Student: The target is a DUF2267 domain-containing protein from the Rhizobium/Agrobacterium group.

Target sequence: MTVPQEFTQASRDFEAVLVDVRDKAMVSTTHRAFTTLEAVLRVFRRRLTAEQGLAFAGLLNVGLRALFVKDWNINEPVADFGTMEQMQAEVMALRHNHNLSPNTAIQDVVAALRSHIDERALLAFLKSVSPEAMYFWGFKGEVE

Starting antibody Fv, numbered sequentially along each chain: VH: QVQLVQSGAEVKKPGSSVKVSCKASGYTFTRYYMHWVRQAPGQGLEWMGWINPQRGSTQYNEKFKGRVTITADKSTSTAYMELSSLRSEDTAVYYCARLDEFSGYWGQGTTVTVSS VL: DIQMTQSPSSLSASVGDRVTITCKASQNILDFLAWYQQKPGKAPKSLISSADILQSGVPSRFSGSGSGTDFTLTISSLQPEDFATYFCQQGYSLPRTFGQGTKVEIK

A model of the two together, with the target as the first chain:
């Protein structure tokens, strides 16, 4: 039986993501990178409908996809993006026992993630959501 | 092209209310927050609040909390700002603006004069 | 609230001069900084977003730079139509706040 490489490489691909997050966010361990990554993904997920979240999950490698959908309550009301300060505060709250205070966690994680996602597919998805979704991911430019 | 067209100038007495309209065109109204900003004579710009037209959710500058109400009508692509219990210091030009991290578009401004 | 402090409050310069206006935030606002130009009796006009992104239709003599707390608007060769007041504005936090303005007068 031949297993597609996406699945046989899943742990290695996910660890590569964690290493990049660790380096971009300047945290000391891949464990801290994992909790930072999880928090940022959950903050983004809160701003998506279930349909949008499934479409986004389809862009992710196997490990990221599993993490993104973990513990998702789709009945929770969709949140506004608001300001970067508000979303960074949500990231910090999700990490409260592990928090140090750089207010760049979202920027750092998305910068790392963008090298692990098809960038054209990601941008097309984000345009379908809102200008705030594009900015969350560090894209600069007009939506329309 | 993006255009924001505001209602005309208003002269009001202290204690009354004013409601300023802002009609948007040239873009998808519900995809962008609408901001309200005012400028008193000889003063700088002061952010009053915003609305997400898609959801109707708002946030206000605490300075105006309880006196400002921002609404949007998706069917007419029009945002509204109502300021109540007017005082002479509320004399200003009121702007609607579509401000995001990529671009900014401003209405022409609506002069509100509060005098007894 | 995040305070935005501009320097200078006013300046006079000649046509062709290089003009630099600075904006300092009371805390780190990343690159969430916009620049506006306002002429007397007119609505503000957006020049720069995200600290360094030139808006469509804005002349290339305008540029922005900076991140964190210190930001700069530069006019490389001042023109007569650049007589105006310039404001910075932070978009990182609520309430959105503006600098006090820099009035540019042409000698």
């Amino acid at each position: 039986m031949t297993v597609p490489q996406e699945f046989t490489q899943a742990s290695r691909d996910f660890e590569a993501v964690l290493v990049d997050v660790r380096d971009k966010a300047m945290v000391s361990t891949t464990h801290r990178a994992f909790t930072t990554l999880e928090a940022v993904l959950r903050v983004f997920r809160r701003r998506l409908t279930a349909e949008q979240g499934l479409a986004f999950a389809g862009l992710l490698n196997v490990g990221l996809r599993a993490l993104f959908v973990k513990d998702w309550n789709i009945n929770e009301p969709v949140a506004d993006f608001g300001t970067m300060e508000q979303m960074q505060a949500e990231v910090m709250a999700l990490r409260h026992n592990h928090n140090l205070s750089p207010n760049t966690a979202i920027q750092d994680v998305v910068a790392a993630l963008r090298s692990h996602i098809d960038e054209r597919a990601l941008l097309a998805f984000l345009k379908s959501v809102s200008p705030e979704a594009m900015y969350f991911w560090g894209f600069k430019g007009e939506v329309e | 092209q993006v255009q924001l067209v505001q209602s005309g100038a208003e002269v009001k007495k202290p204690g009354s209310s004013v409601k300023v309209s802002c009609k948007a065109s040239g873009y998808t109204f519900t995809r962008y927050y609408m901001h309200w900003v005012r400028q008193a004579p000889g003063q700088g710009l002061e952010w009053m609040g915003w609305i997400n037209p898609q959801r109707g959710s708002t946030q206000y500058n605490e300075k105006f909390k309880g006196r400002v109400t921002i609404t949007a009508d998706k069917s007419t692509s029009t945002a509204y700002m109502e300021l109540s219990s007017l005082r002479s210091e509320d004399t200003a030009v009121y702007y609607c603006a579509r401000l995001d991290e990529f671009s900014g578009y401003w209405g022409q401004g609506t002069t509100v004069t509060v005098s007894s | 609230d995040i305070q935005m402090t501009q320097s200078p409050s006013s300046l006079s310069a000649s046509v062709g001069d290089r003009v630099t206006i600075t904006c300092k935030a009371s805390q780190n606002i990343l690159d969430f900084l916009a620049w506006y130009q306002q002429k007397p009796g007119k609505a503000p006009k957006s020049l720069i977003s995200s600290a360094d992104i030139l808006q469509s239709g804005v002349p290339s003599r305008f540029s922005g730079s900076g991140s964190g707390t210190d930001f700069t608007l530069t006019i490389s060769s001042l023109q007569p139509e650049d007589f105006a007041t310039y404001f910075c504005q932070q978009g990182y936090s609520l309430p959105r706040t503006f600098g006090q303005g820099t009035k540019v007068e042409i000698k």

Tutor: Every structure and effect on binding described here comes from computation rather than experiment.

Student: With H: and L: marking the antibody's heavy and light chains, and target residues unprefixed, does H:glutamate 101 to aspartate count as a gain in binding?

Tutor: No, predicted binding is about the same. The shorter acid still rests against Tyr135 and adds a backbone hydrogen bond to it, while L:Phe32 loses touch with that tyrosine. The start remains the running best.

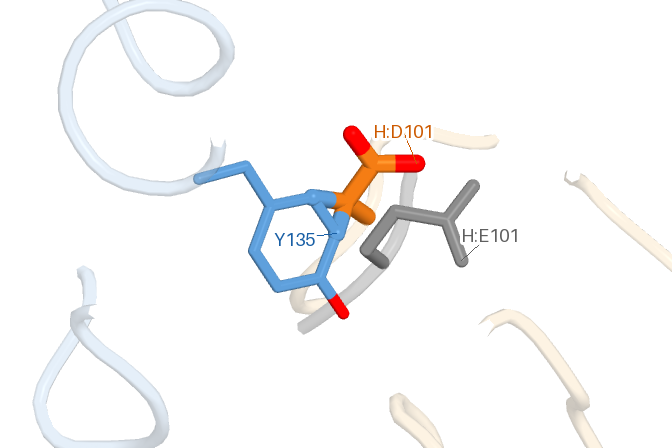
H:Glutamate 101 to aspartate beside Tyr135, with the old side chain gray, the new one orange and the target blue. Here and below, any dashes link polar atoms that lie close in one sampled model; the text follows the consensus of the predictions, so the two can differ.

Student: Do H:aspartate 100 to serine, L:phenylalanine 32 to tyrosine and L:serine 93 to glycine impair binding?

Tutor: No, they improve predicted binding, and this design becomes the running best. H:Ser100 touches and hydrogen-bonds to Tyr135, where aspartate had no lasting contact. L:Tyr32 keeps Met84 but loses Tyr135, and L:Gly93 gives up a hydrogen bond to Glu85. No single mutation can take the credit.

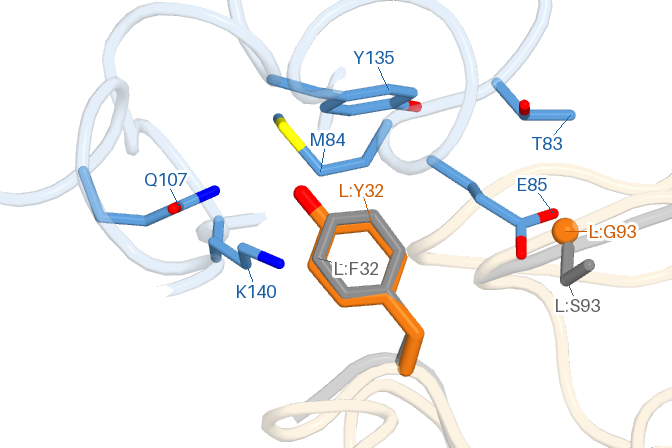
L:Phenylalanine 32 to tyrosine and L:serine 93 to glycine near Met84, Glu85 and Tyr135.

Student: In which direction do H:asparagine 52 to serine, H:serine 57 to glutamate and L:glycine 93 to leucine push binding?

Tutor: Sharply downward in the prediction, with no reliable placement of the antibody. H:Asn52 and H:Ser57 both hydrogen-bond to Asp80 in the running best, so a glutamate there may repel that acid. Leucine also adds bulk near Glu85.

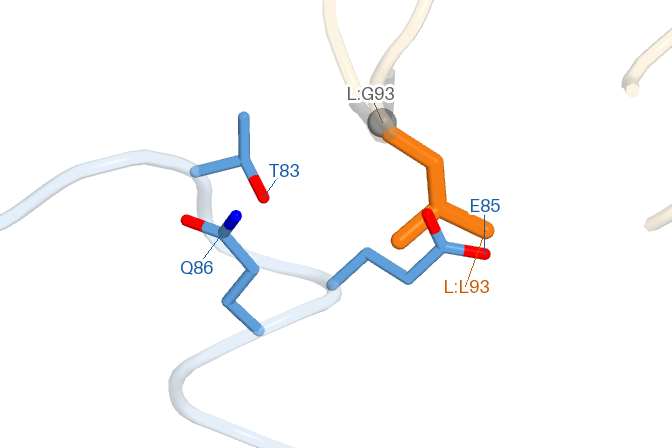
L:Glycine 93 to leucine, overlaid on the earlier pose near Thr83, Glu85 and Gln86.

Student: Is combining H:tyrosine 33 to asparagine, H:phenylalanine 102 to tyrosine and L:tyrosine 92 to glycine neutral?

Tutor: No, it's predicted to be highly detrimental, and the bound arrangement is uncertain. H:Tyr33 ordinarily hydrogen-bonds to the Gly82 backbone, and L:Tyr92 lies against Met84 and Glu85. Removing both rings plausibly strips away support, though the extra hydroxyl at H:102 could also matter.

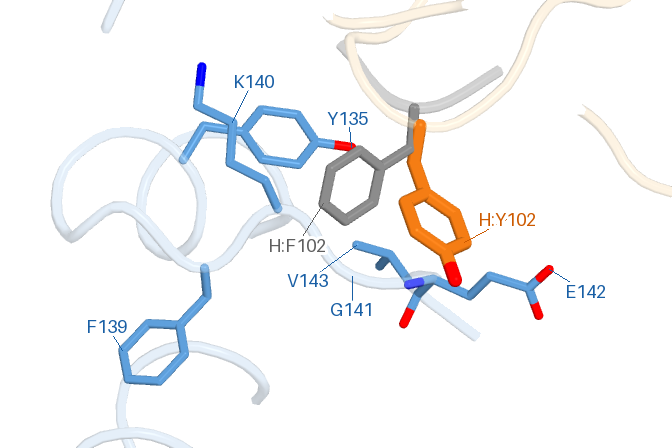
H:Phenylalanine 102 to tyrosine, overlaid on the earlier pose near Tyr135, Phe139 and Lys140.

Student: Should L:glycine 93 to histidine be considered a gain-of-binding mutation?

Tutor: No, it loses a great deal of predicted binding. Glycine only grazes Thr83 and Glu85, whereas histidine leans on Glu85 and hydrogen-bonds to it. These contacts don't explain the loss; perhaps the loop prefers a small residue.

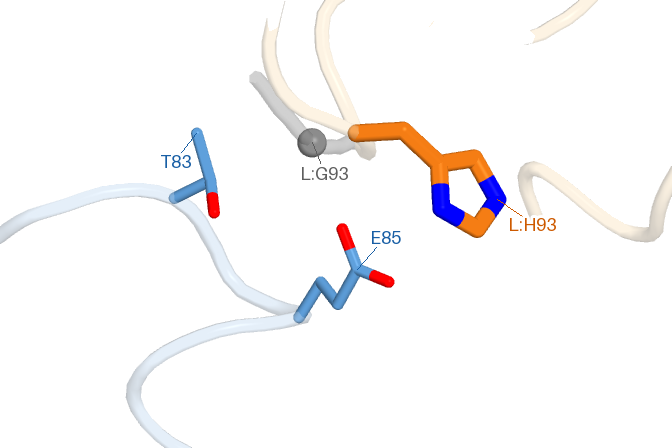
L:Glycine 93 to histidine beside Thr83 and Glu85.

Student: Do H:arginine 55 to glycine, H:phenylalanine 102 to lysine and L:tyrosine 32 to arginine impair binding?

Tutor: Yes, modelled binding is severely impaired, and no trustworthy complex emerges. Glycine cannot keep arginine's salt bridge to Asp80, and charged side chains replace the rings against Tyr135 and Met84. Any of these could contribute.

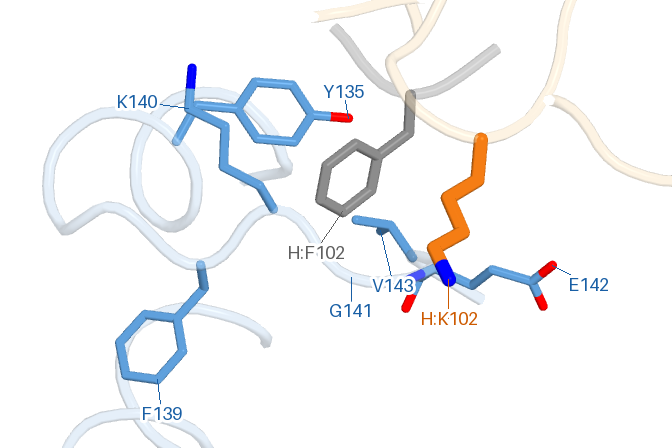
H:Phenylalanine 102 to lysine, overlaid on the earlier pose near Tyr135, Phe139 and Lys140.

Student: Which way do H:serine 57 to isoleucine, L:isoleucine 53 to arginine and L:glycine 93 to proline push binding?

Tutor: Far downward, as computed, and the antibody sits differently. H:Ile57 cannot supply serine's hydrogen bond to Asp80 and instead meets Asn61 and His116. Neither L:Arg53 nor L:Pro93 holds a consistent contact.

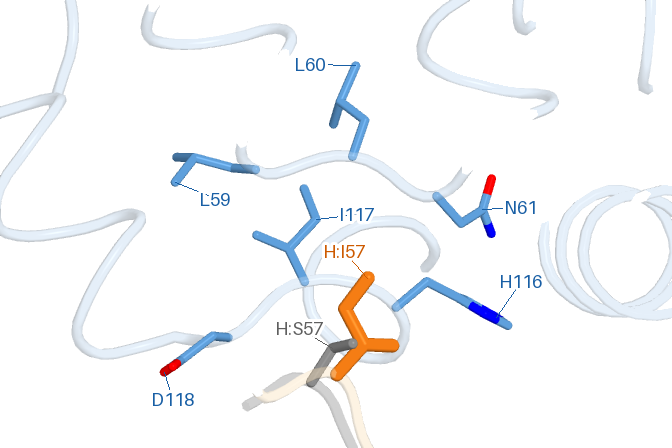
H:Serine 57 to isoleucine near Asn61 and His116, with the old binder overlaid on the new pose.

Student: Is H:phenylalanine 102 to leucine a neutral change?

Tutor: Yes, roughly neutral in the prediction, so phenylalanine stays. Leucine retains Tyr135, Lys140 and Gly141 but loses Phe139 and Glu142, while H:Tyr32 picks up Glu144. An aromatic ring seems optional here.

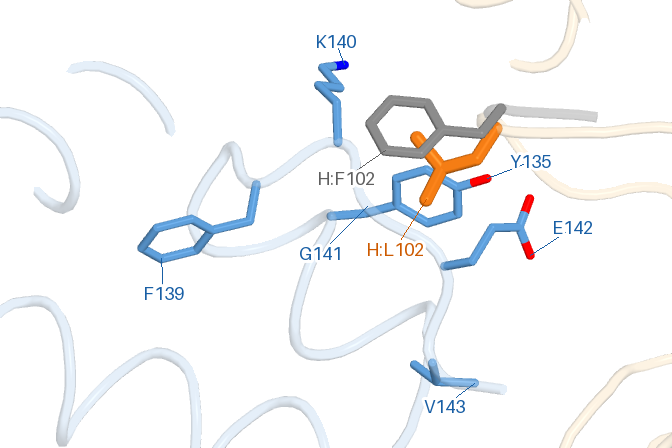
H:Phenylalanine 102 to leucine beside Tyr135, Lys140 and Gly141.

Student: Does H:tyrosine 32 to leucine gain binding?

Tutor: No, expected binding hardly moves, and tyrosine is kept. Both side chains rest on Pro131, suggesting that either nonpolar surface suits the proline ring.

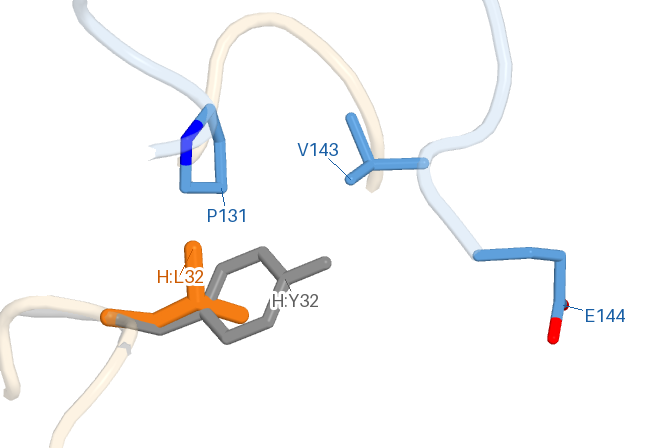
H:Tyrosine 32 to leucine beside Pro131, Val143 and Glu144.

Student: Does L:leucine 94 to asparagine impair binding?

Tutor: No, it improves predicted binding and joins the running best. Asparagine sits against Thr83 just as leucine does, and its amide may better suit that polar neighbor. The new contacts appear elsewhere: H:Thr28 hydrogen-bonds to Glu144, while H:Tyr32 hydrogen-bonds to Glu142 and touches Val143. The benefit may therefore be indirect.

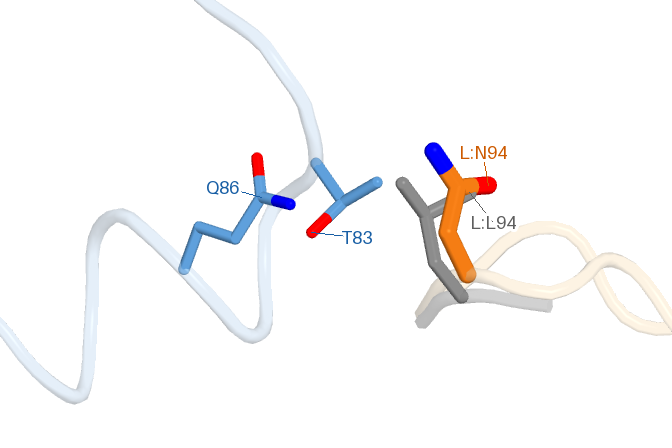
L:Leucine 94 to asparagine beside Thr83 and Gln86.

Student: In which direction do H:tryptophan 50 to aspartate, L:leucine 30 to isoleucine and L:serine 50 to aspartate move binding?

Tutor: Steeply downward by prediction, without a dependable structure. In the running best, H:Trp50 covers Gly82 and Thr83, L:Leu30 meets Gln107, and L:Ser50 hydrogen-bonds to Tyr135. Trading a broad ring for a small acid is one plausible cause.

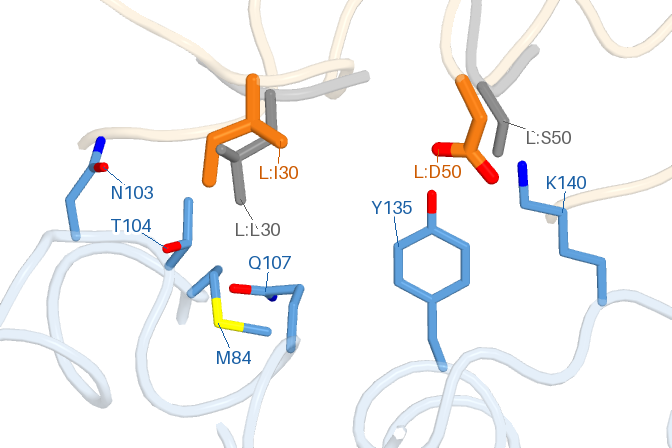
L:Serine 50 to aspartate and L:leucine 30 to isoleucine, overlaid on the earlier pose near Gln107, Tyr135 and Lys140.

Student: Is H:glutamate 101 to proline neutral as far as binding goes?

Tutor: Yes, it's computed to be about neutral and isn't carried forward. Proline also lies against Tyr135, so the negative charge appears dispensable. Elsewhere, L:Tyr92 gains a hydrogen bond to Asn103 and H:Arg55 loses one to Val78.

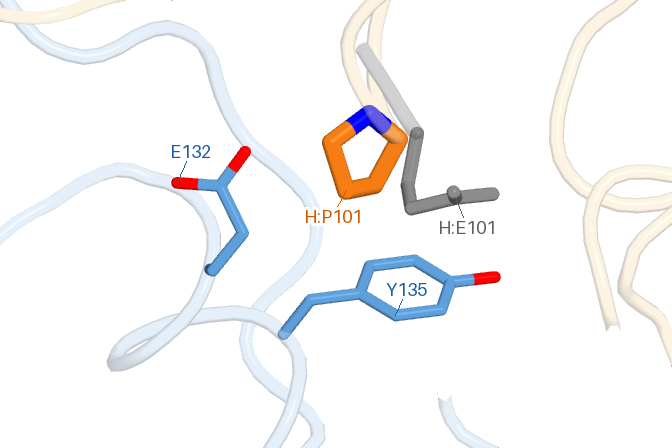
H:Glutamate 101 to proline beside Glu132 and Tyr135.

Student: Should H:phenylalanine 102 to arginine be considered a gain?

Tutor: No, modelled binding is essentially unchanged, so phenylalanine remains. Arginine gives up Pro131, Met134 and Gly141, keeps Tyr135 and Lys140, and hydrogen-bonds to the Phe139 backbone. Its long hydrocarbon stem may partly stand in for the ring.

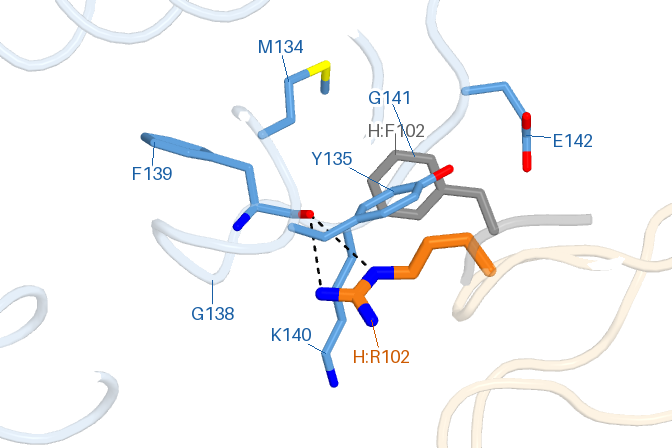
H:Phenylalanine 102 to arginine beside Tyr135, Phe139 and Lys140.

Student: Do H:glutamate 101 to asparagine, H:tyrosine 105 to arginine and L:asparagine 94 to valine impair binding?

Tutor: Yes, predicted binding is impaired. H:Asn101 only brushes Tyr135, H:Arg105 loses tyrosine's faint contact with Glu142, and L:Val94 still meets Thr83. A looser hold on Tyr135 or the missing amide at L:94 might contribute.

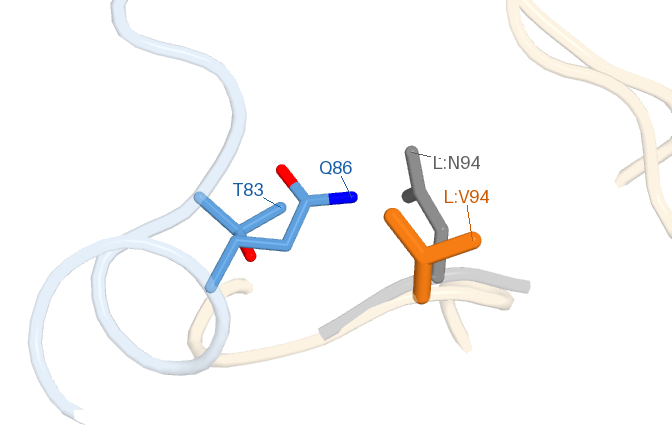
L:Asparagine 94 to valine beside Thr83 and Gln86.

Student: Where do H:tyrosine 32 to arginine, L:tyrosine 32 to phenylalanine and L:arginine 96 to serine push binding?

Tutor: Far downward in the model, which cannot settle on a binding position. The design replaces the tyrosine that engages Pro131, Glu142 and Val143, removes a hydroxyl from the ring against Met84, and shortens a side chain that skims Thr83. Their effects can't be separated.

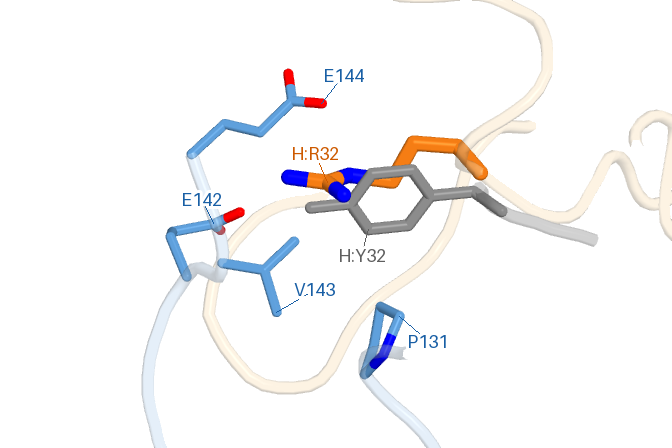
H:Tyrosine 32 to arginine, overlaid on the earlier pose near Pro131, Glu142 and Val143.

Student: Are H:arginine 55 to lysine, H:glutamine 59 to leucine and H:tyrosine 105 to lysine neutral together?

Tutor: No, they're predicted to be strongly detrimental. H:Lys55 preserves the Asp80 salt bridge, but H:Leu59 loses glutamine's hydrogen bond to Gln86, and H:Lys105 finds no stable partner. H:Trp50 also lets go of Gly82 and Thr83, and H:Tyr32 loses its bond to Glu142. Keeping the charge pair apparently isn't enough.

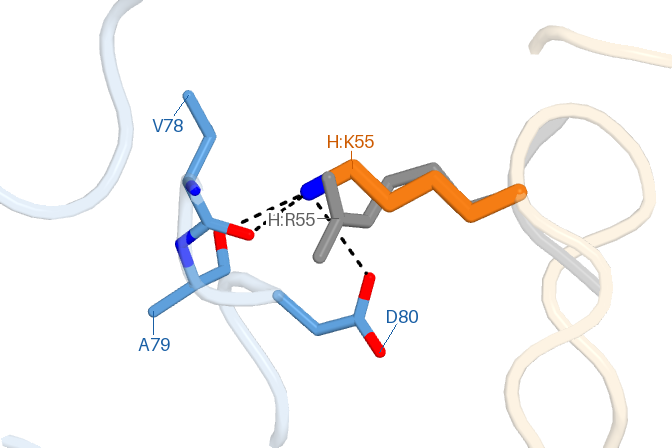
H:Arginine 55 to lysine beside Val78, Ala79 and Asp80.

Student: Which design is best overall?

Tutor: The one carrying H:aspartate 100 to serine, L:phenylalanine 32 to tyrosine, L:serine 93 to glycine and L:leucine 94 to asparagine. It is predicted to bind far better than the start, with a confidently modelled interface.

Its sequence: VH: QVQLVQSGAEVKKPGSSVKVSCKASGYTFTRYYMHWVRQAPGQGLEWMGWINPQRGSTQYNEKFKGRVTITADKSTSTAYMELSSLRSEDTAVYYCARLSEFSGYWGQGTTVTVSS VL: DIQMTQSPSSLSASVGDRVTITCKASQNILDYLAWYQQKPGKAPKSLISSADILQSGVPSRFSGSGSGTDFTLTISSLQPEDFATYFCQQGYGNPRTFGQGTKVEIK

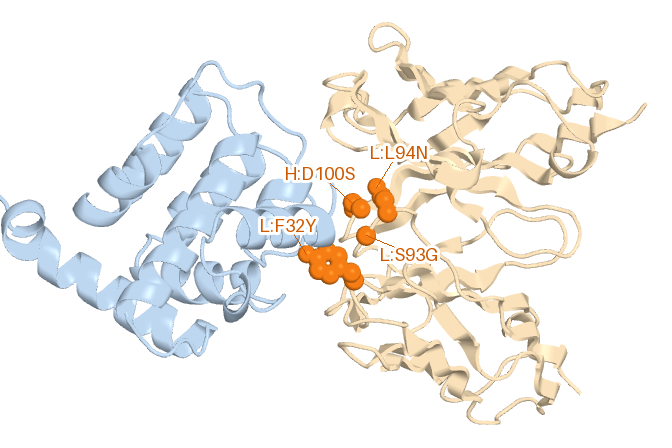
The final complex, with the target pale blue, the binder pale orange and side chains that differ from the start as orange spheres.

Student: What does this target want from a binder?

Tutor: The predictions favor hydrogen-bond donors and a positive charge around Asp80, supplied by H:Asn52, H:Ser57 and H:Arg55. They favor aromatic rings along Gly82 to Glu85, from H:Tyr33, H:Trp50, L:Tyr32 and L:Tyr92. Both lessons rest on contacts and combined mutations. Single mutations support asparagine over leucine at L:94 and glycine over histidine at L:93.

Around Tyr135 there is more freedom: H:101 accepts aspartate or proline, and H:102 leucine or arginine. The acidic tail, Glu142 and Glu144, pairs with hydroxyls and arginines such as H:Thr28, H:Tyr32, H:Arg31 and H:Arg98.

The predictions argue against bulk at L:93, an acid facing Asp80, and small replacements for the rings covering Gly82 to Glu85.